Q: The target is the antitoxin SocA-like Panacea domain-containing protein from a Thermoprotei archaeon.

Target sequence: MSSKEIVAYVMWKLGCTHPFRISRLLLLAEYSYRETYGKALAEDLTYRGAEFGFYIEELPRIIEKYEKSGCIERDEQRKCLKFTCNPPSLSGAEKKLLDKIIDETRKLEDKQLNKLVLHHPLYSEIVKEMR

Starting minibinder: GEELEGMSPEEKLEYLEDVVKFIANESLYEHEEAQKLLEVIKEAKSGDEEAQKRVARELIEFLRKYGSDLDDDVDVDKLIERLEEILQ

The two are predicted to dock like this:
């Protein structure tokens, strides 16, 4: 599955979402996929350690590409992005995995989600530390 | 914390670069100014102290203008405080 499709599905499923939360959900999906299938979910994403956890190098470009295609609405007051196009078609396994993660985390505040993601056993394997 | 005081000039520039990359990737909006700061950092080869201070000042100004675009749980004031240590 391409990272662009995963990002679009997450945004579509959540409604209006901040990039901070998108990146946390992407890493959480990566953990679950590796634990279930023994391989990377999205090999085209680079996770870098940072002051407030981590960031994904490619995420702004992915969002920009969808925005240029007219698929993103920005809400400045809510500080979030909404995906407004048709969601990508995912495999049954991918959809089930993402839906479960989104449903289990929906009620968590961003700080709680960040803490959950940073303390996962696979964190140091996937996230490249800042120097 | 102690990472700034114990760092070489080159290590301080790497830290500044990583902060700019974090902001560029975790903000609600793309900021052309962040890309310009990355170019200035690359030109500040060898960790010139004046280049470090210039980048830190520009980054503090950026955070004061656009820090509200970062997630509410990101402590922008704490980040500015750390950057001000570079100016000393």
């Amino acid at each position: 599955m391409s990272s662009k499709e995963i990002v679009a599905y997450v945004m579509w499923k959540l409604g209006c979402t901040h990039p901070f939360r998108i990146s946390r959900l992407l890493l959480l999906a990566e953990y679950s996929y590796r634990e279930t299938y023994g391989k990377a979910l999205a090999e085209d994403l680079t996770y870098r350690g940072a002051e407030f956890g981590f960031y994904i190098e490619e995420l702004p470009r992915i969002i920009e590409k969808y925005e240029k295609s007219g698929c993103i609405e920005r809400d400045e007051q809510r500080k979030c992005l909404k995906f407004t196009c048709n969601p990508p078609s995912l495999s049954g396994a991918e959809k089930k995995l993402l839906d479960k993660i989104i449903d289990e985390t929906r009620k968590l505040e961003d700080k709680q989600l960040n803490k959950l993601v940073l303390h996962h056993p696979l964190y140091s394997e996937i996230v490249k530390e800042m120097r | 914390g102690e990472e700034l005081e114990g760092m070489s000039p080159e290590e301080k520039l790497e830290y500044l670069e990583d902060v700019v990359k974090f902001i560029a990737n975790e903000s609600l909006y793309e900021h052309e100014e962040a890309q310009k700061l990355l170019e200035v950092i690359k030109e500040a080869k060898s960790g010139d102290e004046e280049a470090q201070k210039r980048v830190a000042r520009e980054l503090i100004e950026f955070l004061r203008k656009y820090g509200s675009d970062l997630d509410d749980d990101v402590d922008v004031d704490k980040l500015i405080e750390r950057l001000e240590e570079i100016l000393q």

A: Every structure and binding outcome here is computed, and none comes from an experiment.

Q: Are the binder swaps Y15R, N25I and Y29N together expected to enhance or reduce affinity?

A: They are expected to reduce it. In helix 1, Arg15 gains a salt bridge to target Glu51, and Ile25, like Asn25, lies against target Tyr55 and Pro60. Loop residue Asn29 still hydrogen-bonds to target Glu76 but loses the tyrosine's packing against Glu76 and Arg74, a possible cost.

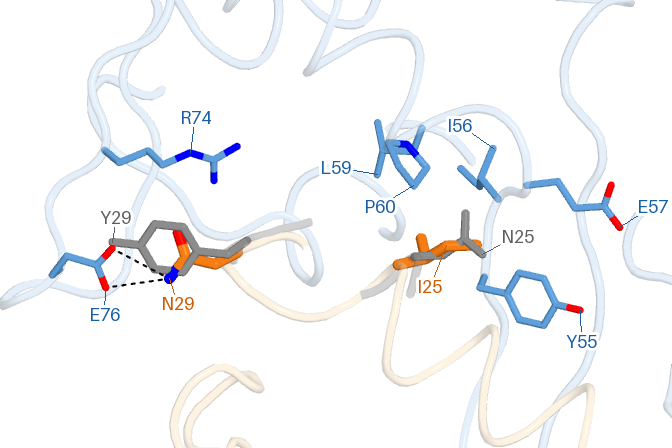
N25I and Y29N near target Tyr55, Pro60, Arg74 and Glu76, with old side chains gray, new ones orange and target residues blue. Only one of the repeated predictions is pictured each time, with dashes for its possible hydrogen bonds; the text goes by what most predictions agree on, which may be fewer bonds.

Q: If the baseline, still the starting design, acquires E14Q, F22L, L59I and V74E, which way does binding move?

A: Downward, most likely, with no reliable pose predicted. Binder Phe22 and Val74 normally meet target Phe52, and Val74 also meets Phe20. A charged Glu74 may suit those rings poorly, though no swap is isolated.

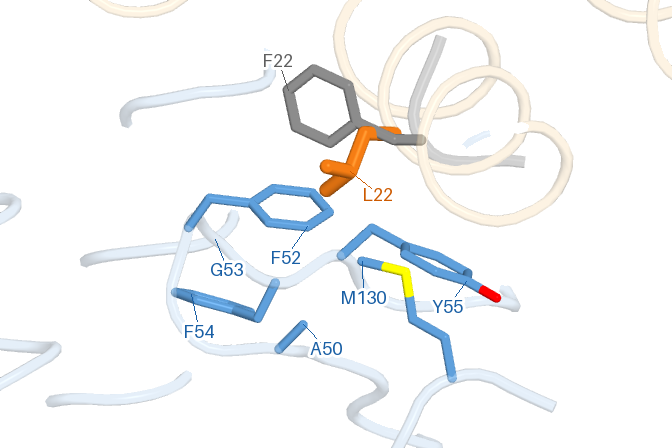
F22L near target Phe52 and Tyr55.

Q: What is your verdict on N25D, S27D and D71S: help, hindrance or neither?

A: A large predicted hindrance, leaving the placement uncertain. Binder Asp25 would bring charge to target Tyr55 and Pro60, while Ser71 shortens a loop side chain lying against target Phe20. Any of the swaps could contribute.

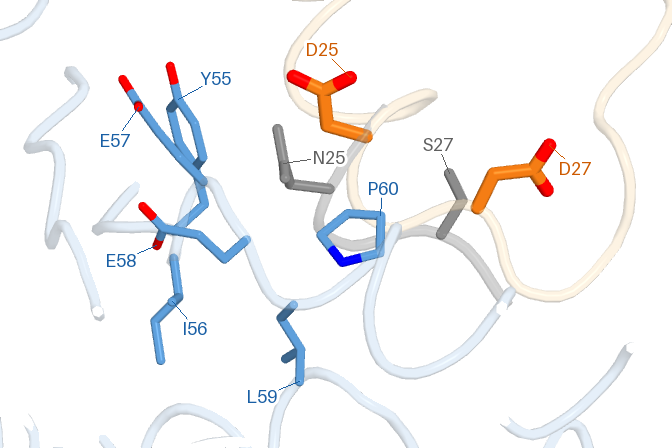
N25D and S27D, with target Tyr55, Ile56 and Pro60.

Q: Is the E26R variant an upgrade or a downgrade?

A: A large predicted downgrade, without a dependable pose. Glu26, in binder helix 1, touches target Phe20 and Tyr55 and forms a salt bridge with target Arg24. In this baseline, reversing the charge probably turns attraction into repulsion.

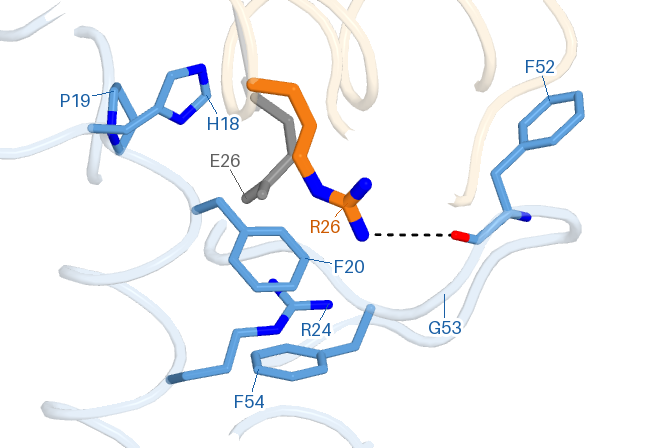
E26R near target Phe20 and Arg24.

Q: Should F22L, L28K and E30S raise or lower affinity?

A: They are expected to lower it sharply, and no clear pose emerges. Binder Leu28 nestles against target Lys79, Cys80 and Leu81, where another lysine may be unwelcome, though the accompanying swaps blur the cause.

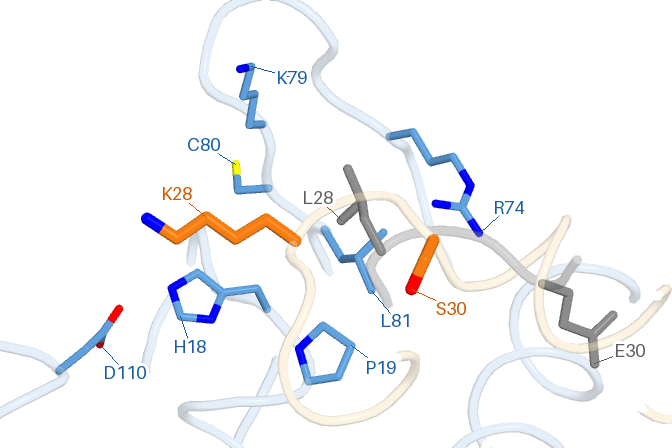
L28K and E30S, with target Lys79, Cys80 and Leu81.

Q: Suppose the baseline takes K21Y, S27K and R82M. Where does binding go?

A: Far downward, most likely, with the pose unresolved. Binder Lys21 lies against target Tyr55, and Ser27 only grazes target Pro19. Met82, in helix 4, cannot keep the arginine's salt bridge to target Glu51, which may contribute.

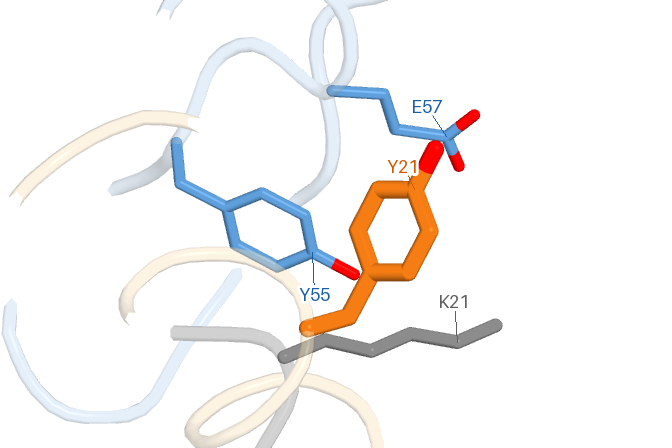
K21Y laid onto the earlier design's pose, near target Tyr55 and Glu57.

Q: Do F22I, E30H and D71V help or hinder?

A: They are predicted to hinder. Binder His30 removes a negative charge near target Glu64, but positions 22 and 71 both change against the target's aromatic residues. Without a trustworthy pose, the cause stays open.

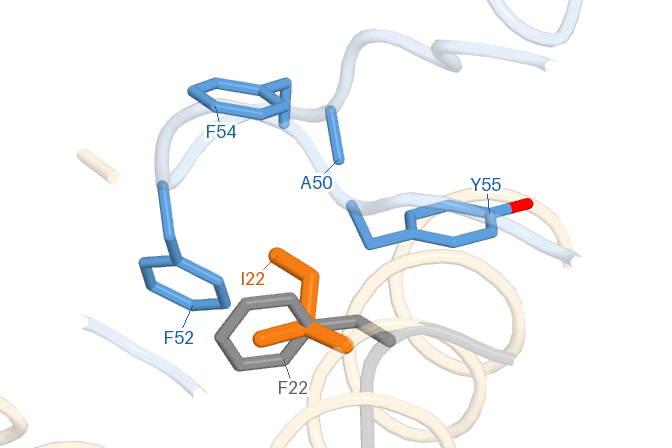
F22I near target Phe52 and Tyr55.

Q: Is D71V alone an upgrade or a downgrade?

A: A predicted downgrade. Binder Val71 still touches target Phe20 and Asp110 without the aspartate's like charge, but the backbone hydrogen bond to target His18 disappears, as do the bonds from binder Leu70 and Asp72 to target Lys79. Valine may unsettle this loop.

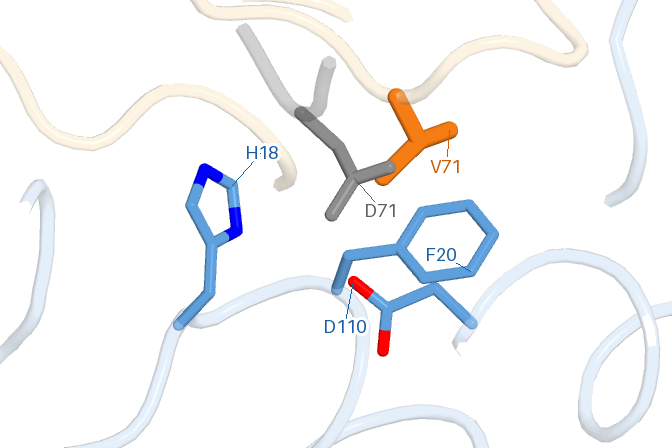
D71V near target His18, Phe20 and Asp110.

Q: Is S27D alone expected to enhance or reduce affinity?

A: To reduce it, with no convincing pose. Ser27, in a binder loop, only brushes target Pro19, so the contacts don't explain this.

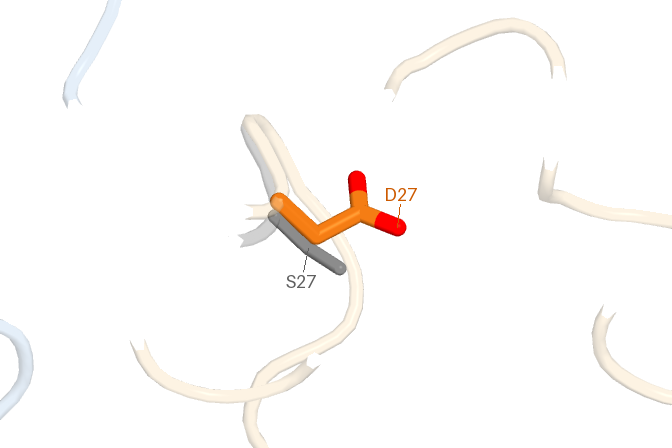
S27D, with no target residue close enough to be drawn.

Q: With K21M, F22L and D71R, which way would binding move?

A: Upward, most likely, and this becomes the baseline. The pose shifts. Binder Arg71 forms a salt bridge with target Asp110, where aspartate faced its own charge, and lies against His18 and Phe20. Met21 extends the lysine's contact with target Tyr55 to Glu57 and Pro60, while Leu22 keeps Phe52 but loses Tyr55. Charge pairing and broader packing plausibly help, though credit cannot be divided.

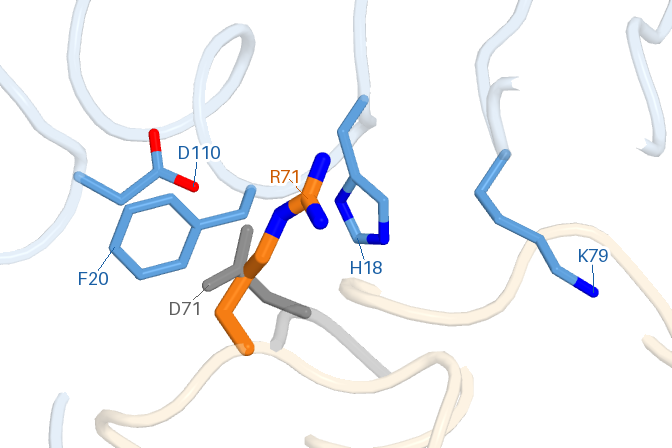
D71R near target His18, Phe20 and Asp110.

Q: Your verdict on Y29K?

A: A predicted hindrance. Binder Lys29 still touches target Glu76 but loses the tyrosine's contact with Arg74, and binder Asn25 slips off target Tyr55 and Ile56. A broad, uncharged ring may fit better here.

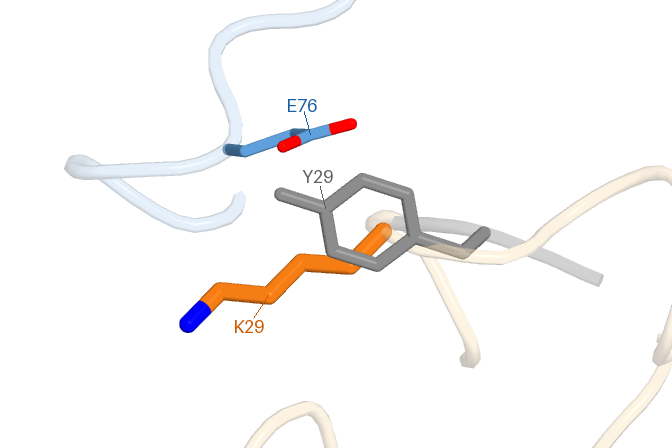
Y29K near target Glu76, with the old binder laid onto the new pose.

Q: Is E17R an upgrade or a downgrade?

A: A predicted upgrade, and the new baseline. Glu17, in binder helix 1, has no stable contact, whereas arginine hydrogen-bonds to target Tyr55 and forms a salt bridge with Glu57. These gains apparently outweigh its closeness to target Arg131.

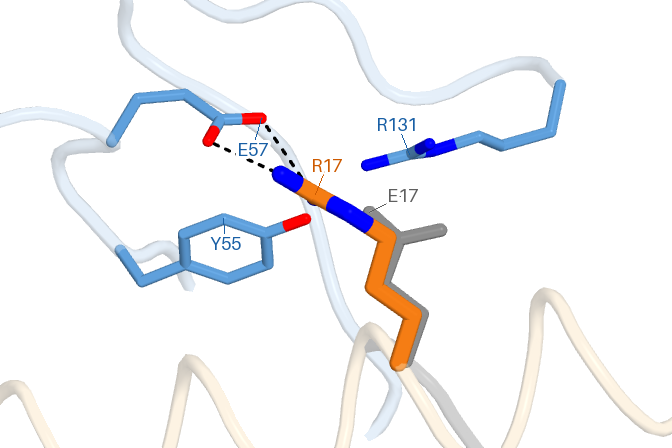
E17R near target Tyr55, Glu57 and Arg131.

Q: Should L22V, R71L, D75L and L79F strengthen or weaken affinity?

A: They are expected to weaken it greatly. The pose shifts, binder Leu71 loses the arginine's contacts, and Val22 trades target Phe52 for Tyr55. Leu75 and Phe79 still reach Phe52, but Arg17 parts from target Glu57. The lost charge pairs may matter.

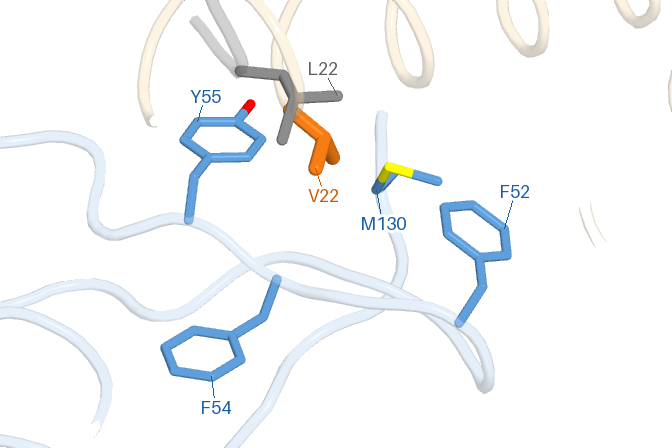
L22V near target Phe52 and Tyr55.

Q: If the baseline acquires L28Q, where does binding head?

A: Downward, most likely. Binder Gln28 keeps the backbone hydrogen bond to target Arg74 and stays against Lys79, Cys80 and Leu81, but loses Pro19. This niche seems to prefer a nonpolar side chain.

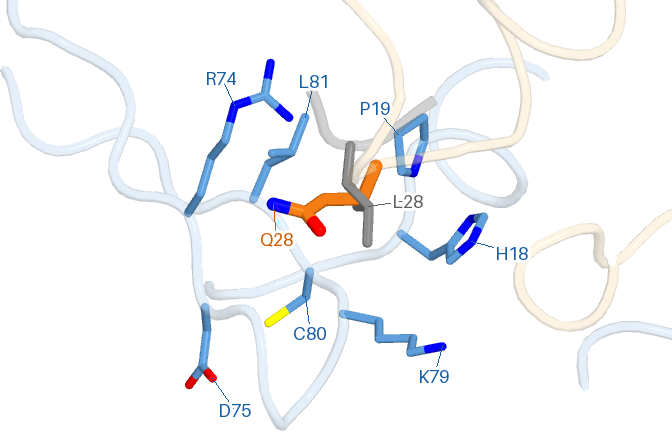
L28Q near target Pro19, Arg74, Cys80 and Leu81.

Q: Are E3S, M21K, L22I and R71H a help or a hindrance?

A: A large predicted hindrance. Binder His71 has a hydrogen bond to target Asp110 in place of the salt bridge. Lys21 pairs with target Glu57 but loses Pro60, Ile22 leaves Phe52 for Ala50 and Tyr55, and position 3 stays out of contact. Several losses may add up.

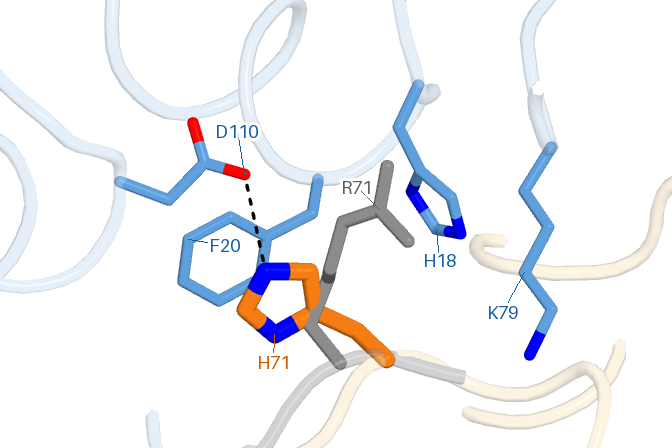
R71H near target His18, Phe20 and Asp110.

Q: Do E26Y, S27G, E32P and L79K make an upgrade or a downgrade?

A: A large predicted downgrade, with no credible pose. Binder Lys79 puts charge where leucine meets target Phe52, Tyr26 adds bulk by target Phe20, and Gly27 and Pro32 could disturb the backbone. None can be singled out.

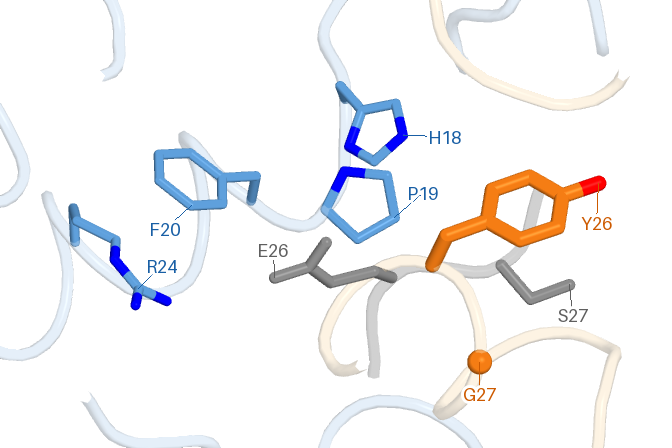
E26Y and S27G, with target His18, Pro19 and Phe20.

Q: Are E26D, L28Q and E32D expected to enhance or reduce affinity?

A: To reduce it. The shorter binder Asp26 keeps its backbone hydrogen bond to target His18 but loses Phe20. Gln28 leaves its niche for target Pro60, and Asp32 no longer approaches target Glu64. L28Q is unfavorable alone, so it probably contributes.

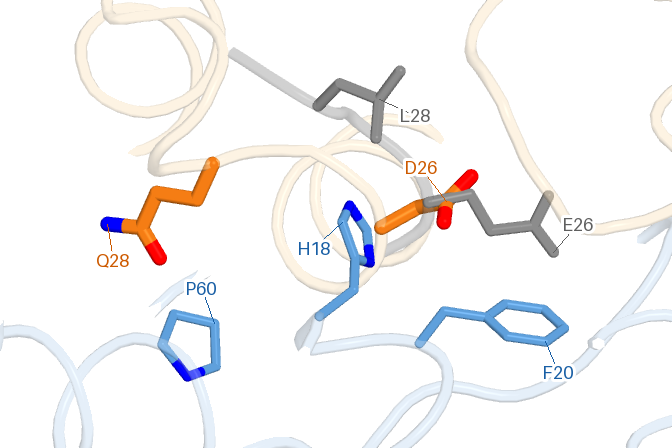
L28Q and E26D near target His18, Phe20 and Pro60, with the old binder laid onto the new pose.

Q: And with A24R, E26R, D69N and D75I, which way does binding move?

A: Upward, most likely, giving a new baseline. Binder Arg24 touches target Pro60, as alanine does. Asn69, in helix 3, trades a salt bridge to target Lys79 for a hydrogen bond, and Ile75 loses target Phe52. Arg26 stays against target Phe20, despite the like charge of target Arg24. In the outgoing baseline Glu26 already lacks its salt bridge there, which may make the reversal tolerable now. Binder Asp18 gains contact with target Ala50, and His31 with target Arg74, but the contacts don't clearly explain the improvement.

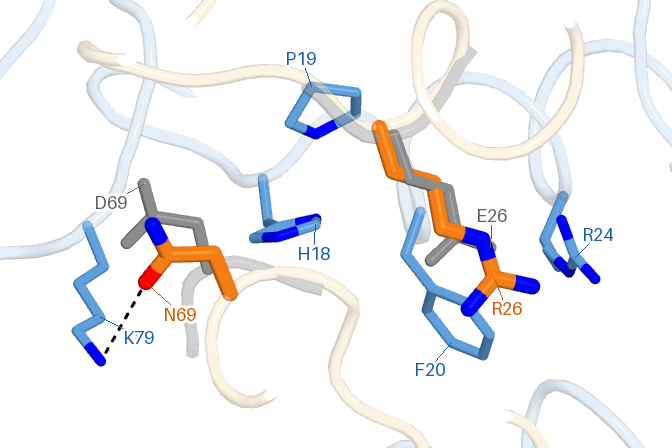
E26R and D69N near target His18, Phe20, Arg24 and Lys79.

Q: Which design is best overall?

A: That one, predicted to bind far better than the start, with a confidently modelled interface. It carries E17R, K21M, F22L, A24R, E26R, D69N, D71R and D75I.

Final sequence: GEELEGMSPEEKLEYLRDVVMLIRNRSLYEHEEAQKLLEVIKEAKSGDEEAQKRVARELIEFLRKYGSNLRDDVIVDKLIERLEEILQ

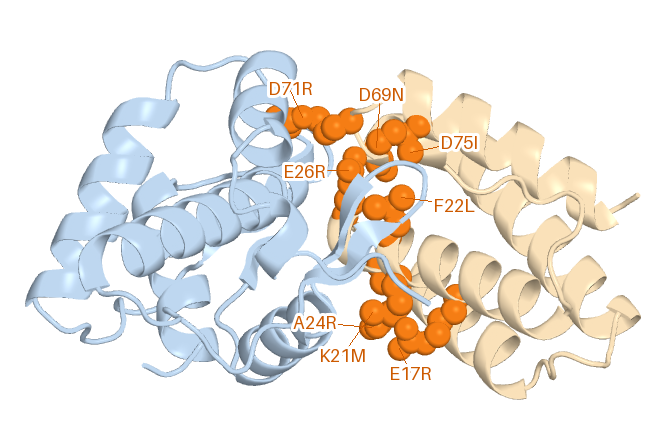
The whole final complex, with the target pale blue, the binder pale orange and side chains that differ from the start as orange spheres.

Q: What does this target want from a binder?

A: The predictions favor a helix along target Tyr55, with binder Asp18, Met21 and Asn25 against the ring and Arg17 reaching target Glu57. In the following loop, they favor nonpolar Leu28 by target Pro19, Cys80 and Leu81, and aromatic Tyr29 by Glu76. Single swaps support the choices at 17, 28 and 29.

Less directly, they favor binder Arg71 opposite target Asp110, Arg82 opposite Glu51, and nonpolar Leu79 against Phe52. They argue against aspartate at binder position 27, glutamine at 28, lysine at 29 and valine at 71. Position 26 depends on context: arginine appears in the best design, but is strongly disfavored where it replaces a salt bridge to target Arg24.